User: A methionine follows two glycines in a loop between helices, marking the site on this target, a putative bacterial HTH-type transcriptional regulator. The binder is an antibody Fv.

The target sequence is: MAPKATRVTNRIRALRAAAGGMTQAGLAERLGVTRQTVIAIEQGRYSPSLELAFQIARIFEQPLDTVFQYDEG

The starting design is: VH: QVQLVQSGAEVKKPGASVKVSCKASGYIFTWSILHWVRQAPGQGLEWMGRIEPADGLTKYAPRLQDRVTMTRDTSTSTVYMELSSLRSEDTAVYYCARLFPSPKAYWGQGTTVTVSS VL: DVVMTQSPLSLPVTLGQPASISCKSSQSVLFDPDITLLNWFQQRPGQSPRRLIYWASKRDSGVPDRFSGSGSGTDFTLKISRVEAEDVGVYYCMQMLHSPYTFGQGTRLEIK

How should I read each round?

Model: Every structure and binding effect here is computed, and none is measured. Each mutation is compared with the working design, the best so far. HC and LC mark the binder's heavy and light chains, each numbered sequentially.

User: LC Phe31 rests against target Arg13, Ala14 and Ala17. How does LC Phe31→Ala compare with the starting design in affinity?

Model: It is predicted to outperform it by a wide margin, and becomes the working design. Alanine touches only target Ala14. Since it does better with less contact, the ring probably crowds this helix.

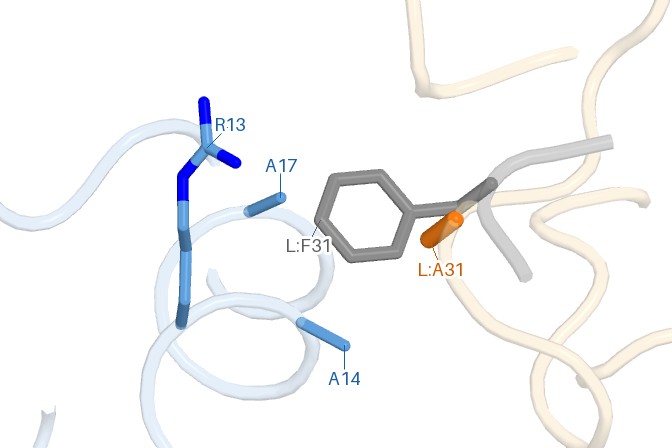
LC Phe31→Ala beside target Arg13, Ala14 and Ala17, with the old side chain gray, the new one orange and the target's residues blue. Here and below, any dashes link polar atoms that lie close in one sampled model; the text goes by what most predictions agree on, which may be fewer bonds.

User: LC Tyr101 lies against target Gly20 and hydrogen-bonds to its backbone. Would LC Tyr101→Phe improve the binder?

Model: No, it is predicted to be a lateral change, so tyrosine stays. Phenylalanine loses the hydrogen bond but still covers target Gly20, suggesting that the hydroxyl adds little at this stage.

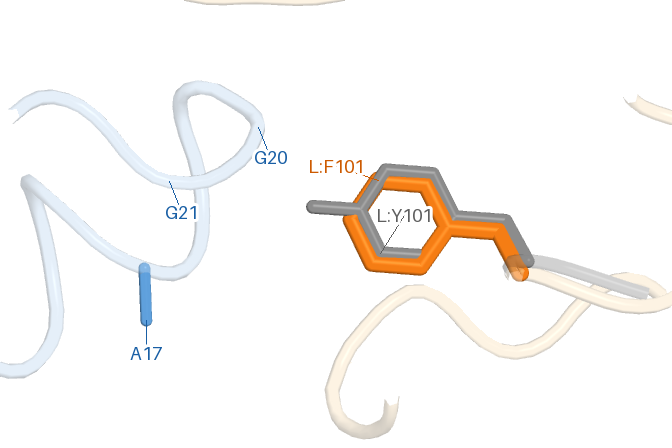
LC Tyr101→Phe beside target Ala17, Gly20 and Gly21.

User: LC Leu37 contacts target Ala17 and Ala18. Is the LC Leu37→Tyr variant a stronger or weaker binder?

Model: Much weaker in the prediction, so leucine stays. The variant cannot be placed reliably on the target, leaving its contacts unknown. Tyrosine may be too bulky to fit against the helix.

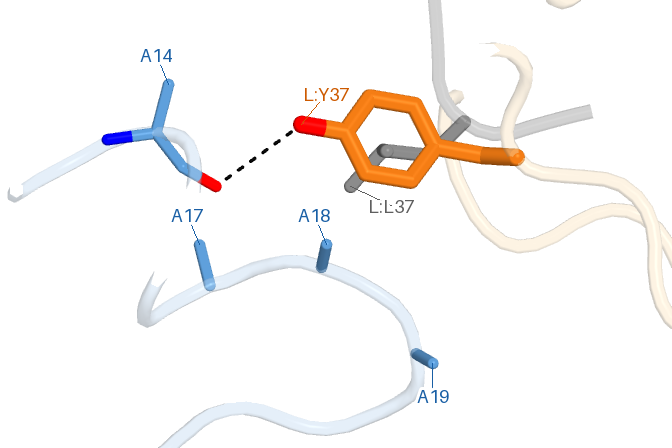
LC Leu37→Tyr with target Ala14, Ala17, Ala18 and Ala19.

User: LC Asp34 sits against target Arg11 and forms a salt bridge with it. What is the binding outcome of LC Asp34→Asn?

Model: No meaningful shift is predicted, and aspartate is kept. Asparagine remains against target Arg11 and hydrogen-bonds to it, so a neutral polar partner seems sufficient, perhaps because LC Asp32 supplies a negative charge nearby.

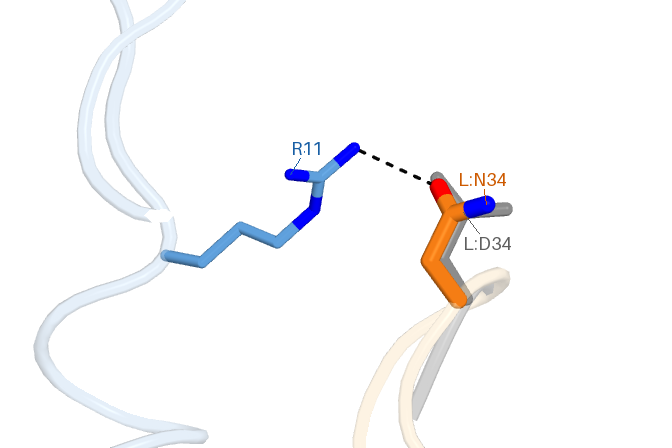
LC Asp34→Asn beside target Arg11.

User: HC Ile33 meets target Gly20 and Met22. Does HC Ile33→Met compromise binding?

Model: Yes, predicted binding weakens, and isoleucine stays. Methionine meets the same target residues, so the contacts do not explain the drop.

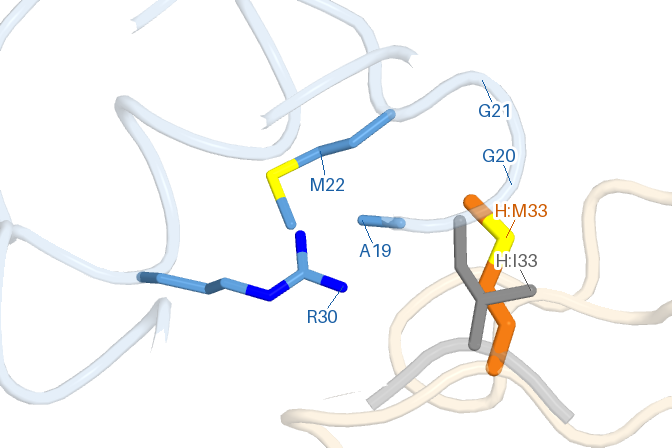
HC Ile33→Met near target Gly20, Met22 and Arg30.

User: HC Ser102 only grazes target Phe60 and Glu61. How does HC Ser102→Gly compare with the working design in affinity?

Model: It is predicted to do better and is carried forward. Glycine brushes target Glu61 and Gln62, hardly enough to account for the gain. Its backbone freedom may help the CDR-H3 loop settle against the target.

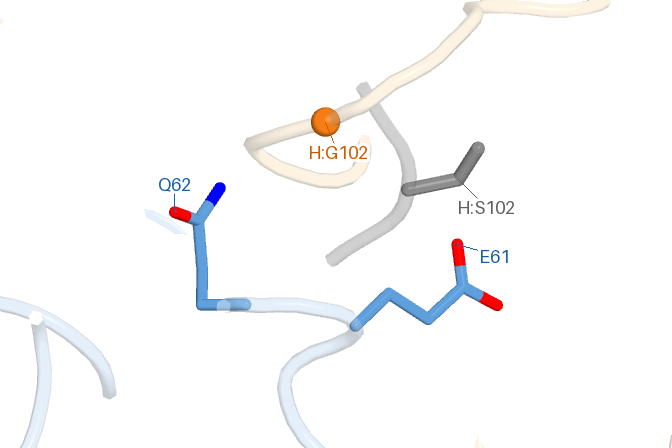
HC Ser102→Gly beside target Glu61 and Gln62.

User: With that glycine in place, HC Ile33 still touches target Gly20 and Met22. Would HC Ile33→Met improve this version?

Model: No, this time the prediction is a lateral change, and isoleucine remains. Methionine again keeps the same contacts. Its earlier penalty may depend on the surrounding sequence, but it offers no advantage in either setting.

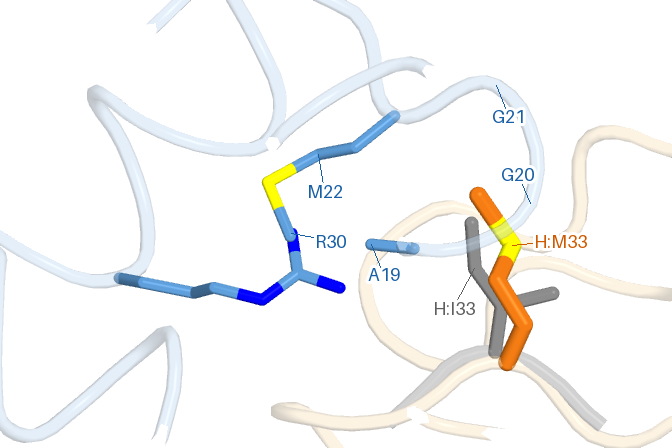
HC Ile33→Met near target Ala19, Gly20, Gly21, Met22 and Arg30.

User: LC Trp55 spans target Leu15, Ala18, Gln62 and Thr66. Is the LC Trp55→Gln variant stronger or weaker?

Model: Its modelled binding is far weaker, so tryptophan stays. Glutamine manages only a faint touch on target Leu15. The broad indole ring apparently bridges two stretches of the target in a way that a narrow polar side chain cannot.

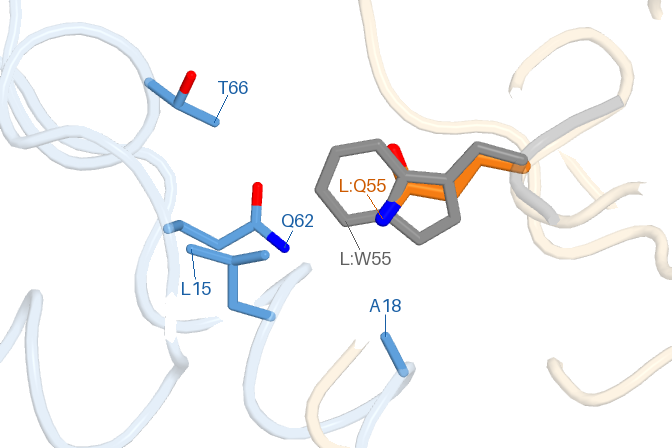
LC Trp55→Gln with target Leu15, Ala18, Gln62 and Thr66.

User: LC Tyr101 still covers target Gly20 and bonds to its backbone. What does LC Tyr101→Asn do to binding?

Model: A reduction is predicted, and tyrosine is kept. Asparagine makes no lasting contact with the target. Given that phenylalanine is tolerated, the likely loss is the ring, which can lie close to a glycine's exposed backbone.

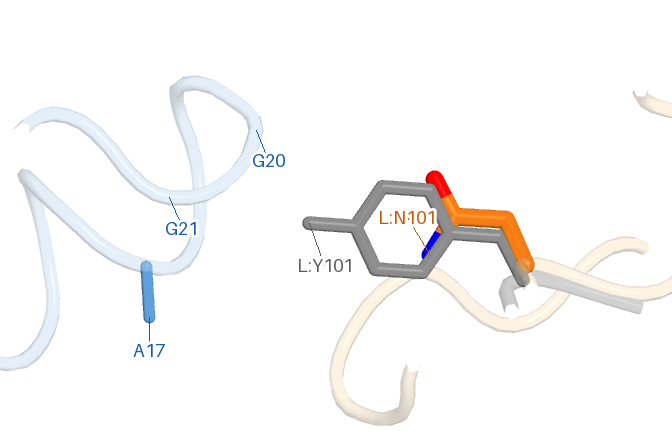
LC Tyr101→Asn beside target Ala17, Gly20 and Gly21.

User: LC Ala31 touches target Ala14. Does LC Ala31→Tyr compromise binding?

Model: Yes, severely in the prediction, so alanine stays. Tyrosine contacts target Arg13, Ala14 and Ala17 and hydrogen-bonds to that arginine. However, LC Asp32 loses its packing against target Arg11 and Ala14, and LC Ile35 loses target Leu15. Both rings tried here fare far worse than alanine, probably because their bulk keeps the rest of CDR-L1 from seating.

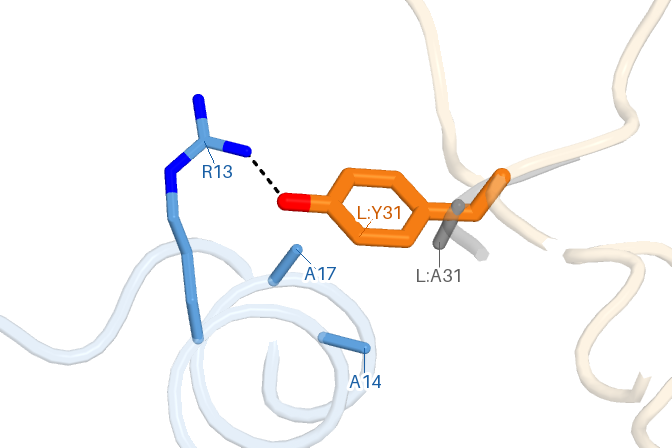
LC Ala31→Tyr beside target Arg13, Ala14 and Ala17.

User: HC Ala54 lightly brushes target Glu29 and Arg30. How does HC Ala54→Arg compare with the working design in affinity?

Model: It is predicted to fall far short, and alanine remains. Arginine lies against target Glu29 and forms a salt bridge, but also brings its positive charge close to target Arg30. Repulsion, perhaps with crowding, seems to outweigh the new pairing.

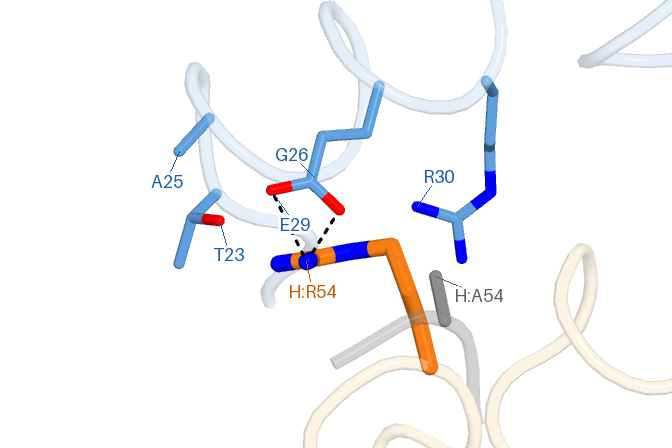
HC Ala54→Arg near target Gly26, Glu29 and Arg30.

User: HC Pro103 has only glancing contact with target Glu61. Would HC Pro103→Arg improve the binder?

Model: No, it is a predicted setback, so proline stays. Arginine also just skims target Glu61, without a salt bridge. The contacts offer no explanation, though proline may help hold the loop's shape.

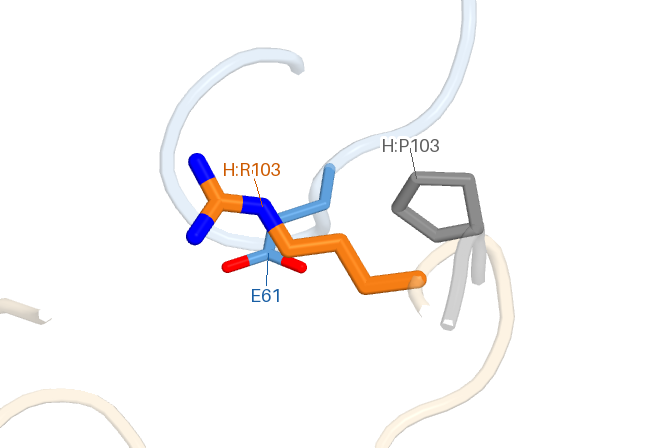
HC Pro103→Arg beside target Glu61.

User: LC Tyr101→Leu replaces the ring and hydroxyl that meet target Gly20. Is that variant stronger or weaker?

Model: Weaker, as computed, and tyrosine stays. Leucine finds no stable contact with the target. Hydrophobicity alone appears insufficient: taken together, the variants here point to a need for an aromatic ring's reach and flat face.

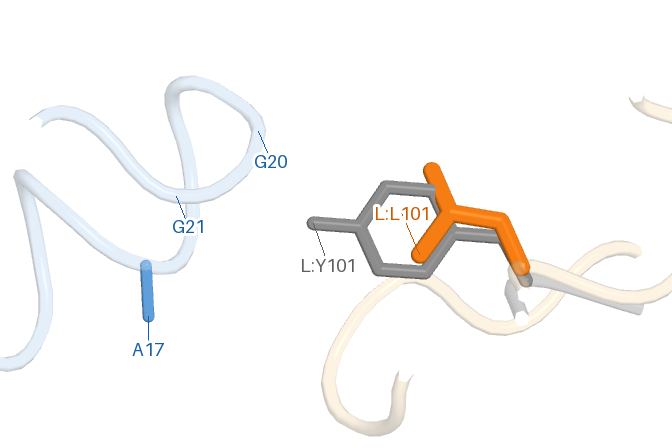
LC Tyr101→Leu beside target Ala17, Gly20 and Gly21.

User: HC Phe100 presses against target Ala19, Phe60 and Glu61. What is the binding outcome of HC Phe100→Thr?

Model: An improvement is predicted, and the mutation joins the working design. Threonine touches target Glu61 and hydrogen-bonds to it, while LC Tyr101 gains a bond to the backbone of target Gly21. A small hydroxyl-bearing side chain plausibly suits the glutamate and lets the neighboring loops fit more closely.

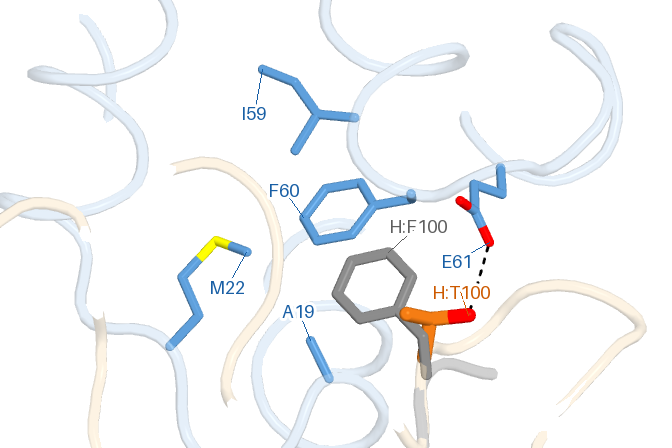
HC Phe100→Thr near target Ala19, Phe60 and Glu61.

User: HC Leu57 scarcely reaches target Thr23. Does HC Leu57→Asp compromise binding?

Model: No, it is predicted to match the working design, which keeps leucine. Aspartate is similarly marginal against target Thr23, and HC Pro101 loses its packing with target Phe60. This position probably lies too near the rim to matter much.

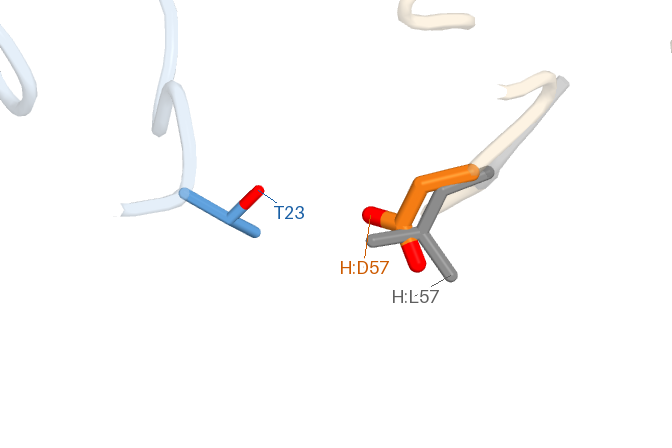
HC Leu57→Asp beside target Thr23.

User: HC Ile33→Ala shortens the side chain resting on target Gly20 and Met22. How does its affinity compare?

Model: It is predicted to match the working design closely, so isoleucine stays. Alanine just grazes target Ala19. HC Glu52 loses packing against target Arg30 and LC Tyr101 loses its bond to target Gly21, while LC Ile35 gains contact with target Ala14. These shifts may roughly cancel.

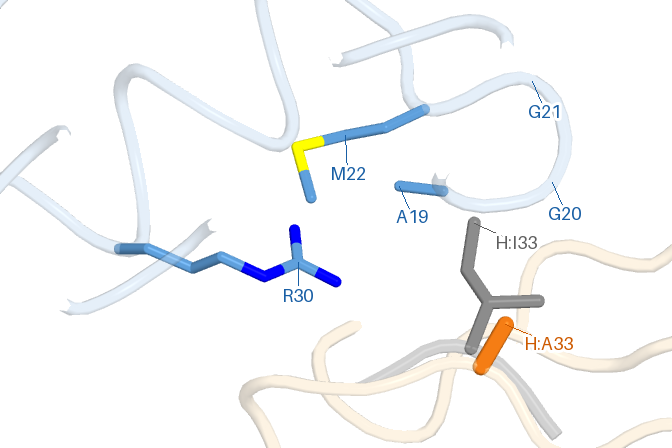
HC Ile33→Ala near target Ala19, Gly20, Gly21, Met22 and Arg30.

User: Which design ranks highest overall?

Model: The one combining LC Phe31→Ala, HC Ser102→Gly and HC Phe100→Thr. It is predicted to bind far better than the start, and its interface is modelled with confidence.

Its sequence is: VH: QVQLVQSGAEVKKPGASVKVSCKASGYIFTWSILHWVRQAPGQGLEWMGRIEPADGLTKYAPRLQDRVTMTRDTSTSTVYMELSSLRSEDTAVYYCARLTPGPKAYWGQGTTVTVSS VL: DVVMTQSPLSLPVTLGQPASISCKSSQSVLADPDITLLNWFQQRPGQSPRRLIYWASKRDSGVPDRFSGSGSGTDFTLKISRVEAEDVGVYYCMQMLHSPYTFGQGTRLEIK

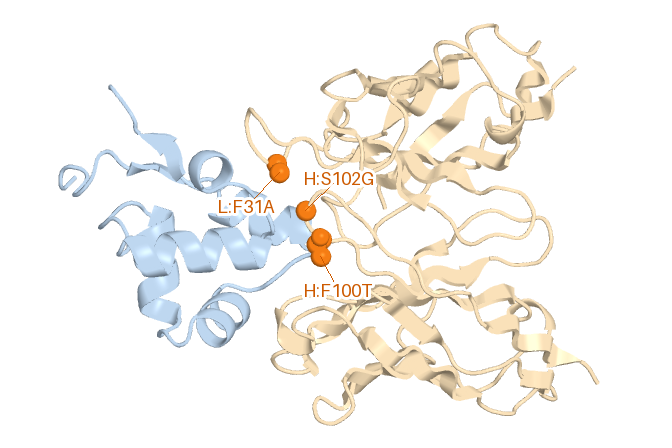
The whole final complex, with the target pale blue, the binder pale orange and the side chains that differ from the start as orange spheres.

User: What does this target want from a binder?

Model: The predictions favor aromatic rings in two places: LC Trp55 across target Leu15, Gln62 and Thr66, and tyrosine or phenylalanine at LC position 101 against target Gly20. In the final model, both LC Tyr101 and HC Arg50 hydrogen-bond to the backbone of target Gly20 and Gly21.

Opposite charges surround that center. LC Asp32 and Asp34 pair with target Arg11, HC Glu52 with target Arg30, and HC Arg98 with target Glu61. Of these, only LC Asp34 is varied, and asparagine serves about as well. HC Trp31 covers target Arg30, Arg58 and Ile59, and HC Pro101 meets target Ala18, Ala19 and Phe60, though neither is tested by mutation.

Elsewhere the predictions favor modest size: alanine at LC position 31 and leucine at LC position 37 along the helix, threonine at HC position 100 to bond with target Glu61, and glycine at HC position 102 with HC Pro103 retained. HC position 33 tolerates alanine and gains nothing from methionine, while HC position 57 accepts aspartate.

They disfavor rings at LC position 31, tyrosine at LC position 37, arginine at HC position 54 beside target Arg30, and removing the ring at LC position 55 or 101. A side chain's extra contacts appear to be a poor trade when it displaces its neighbors or brings like charges together.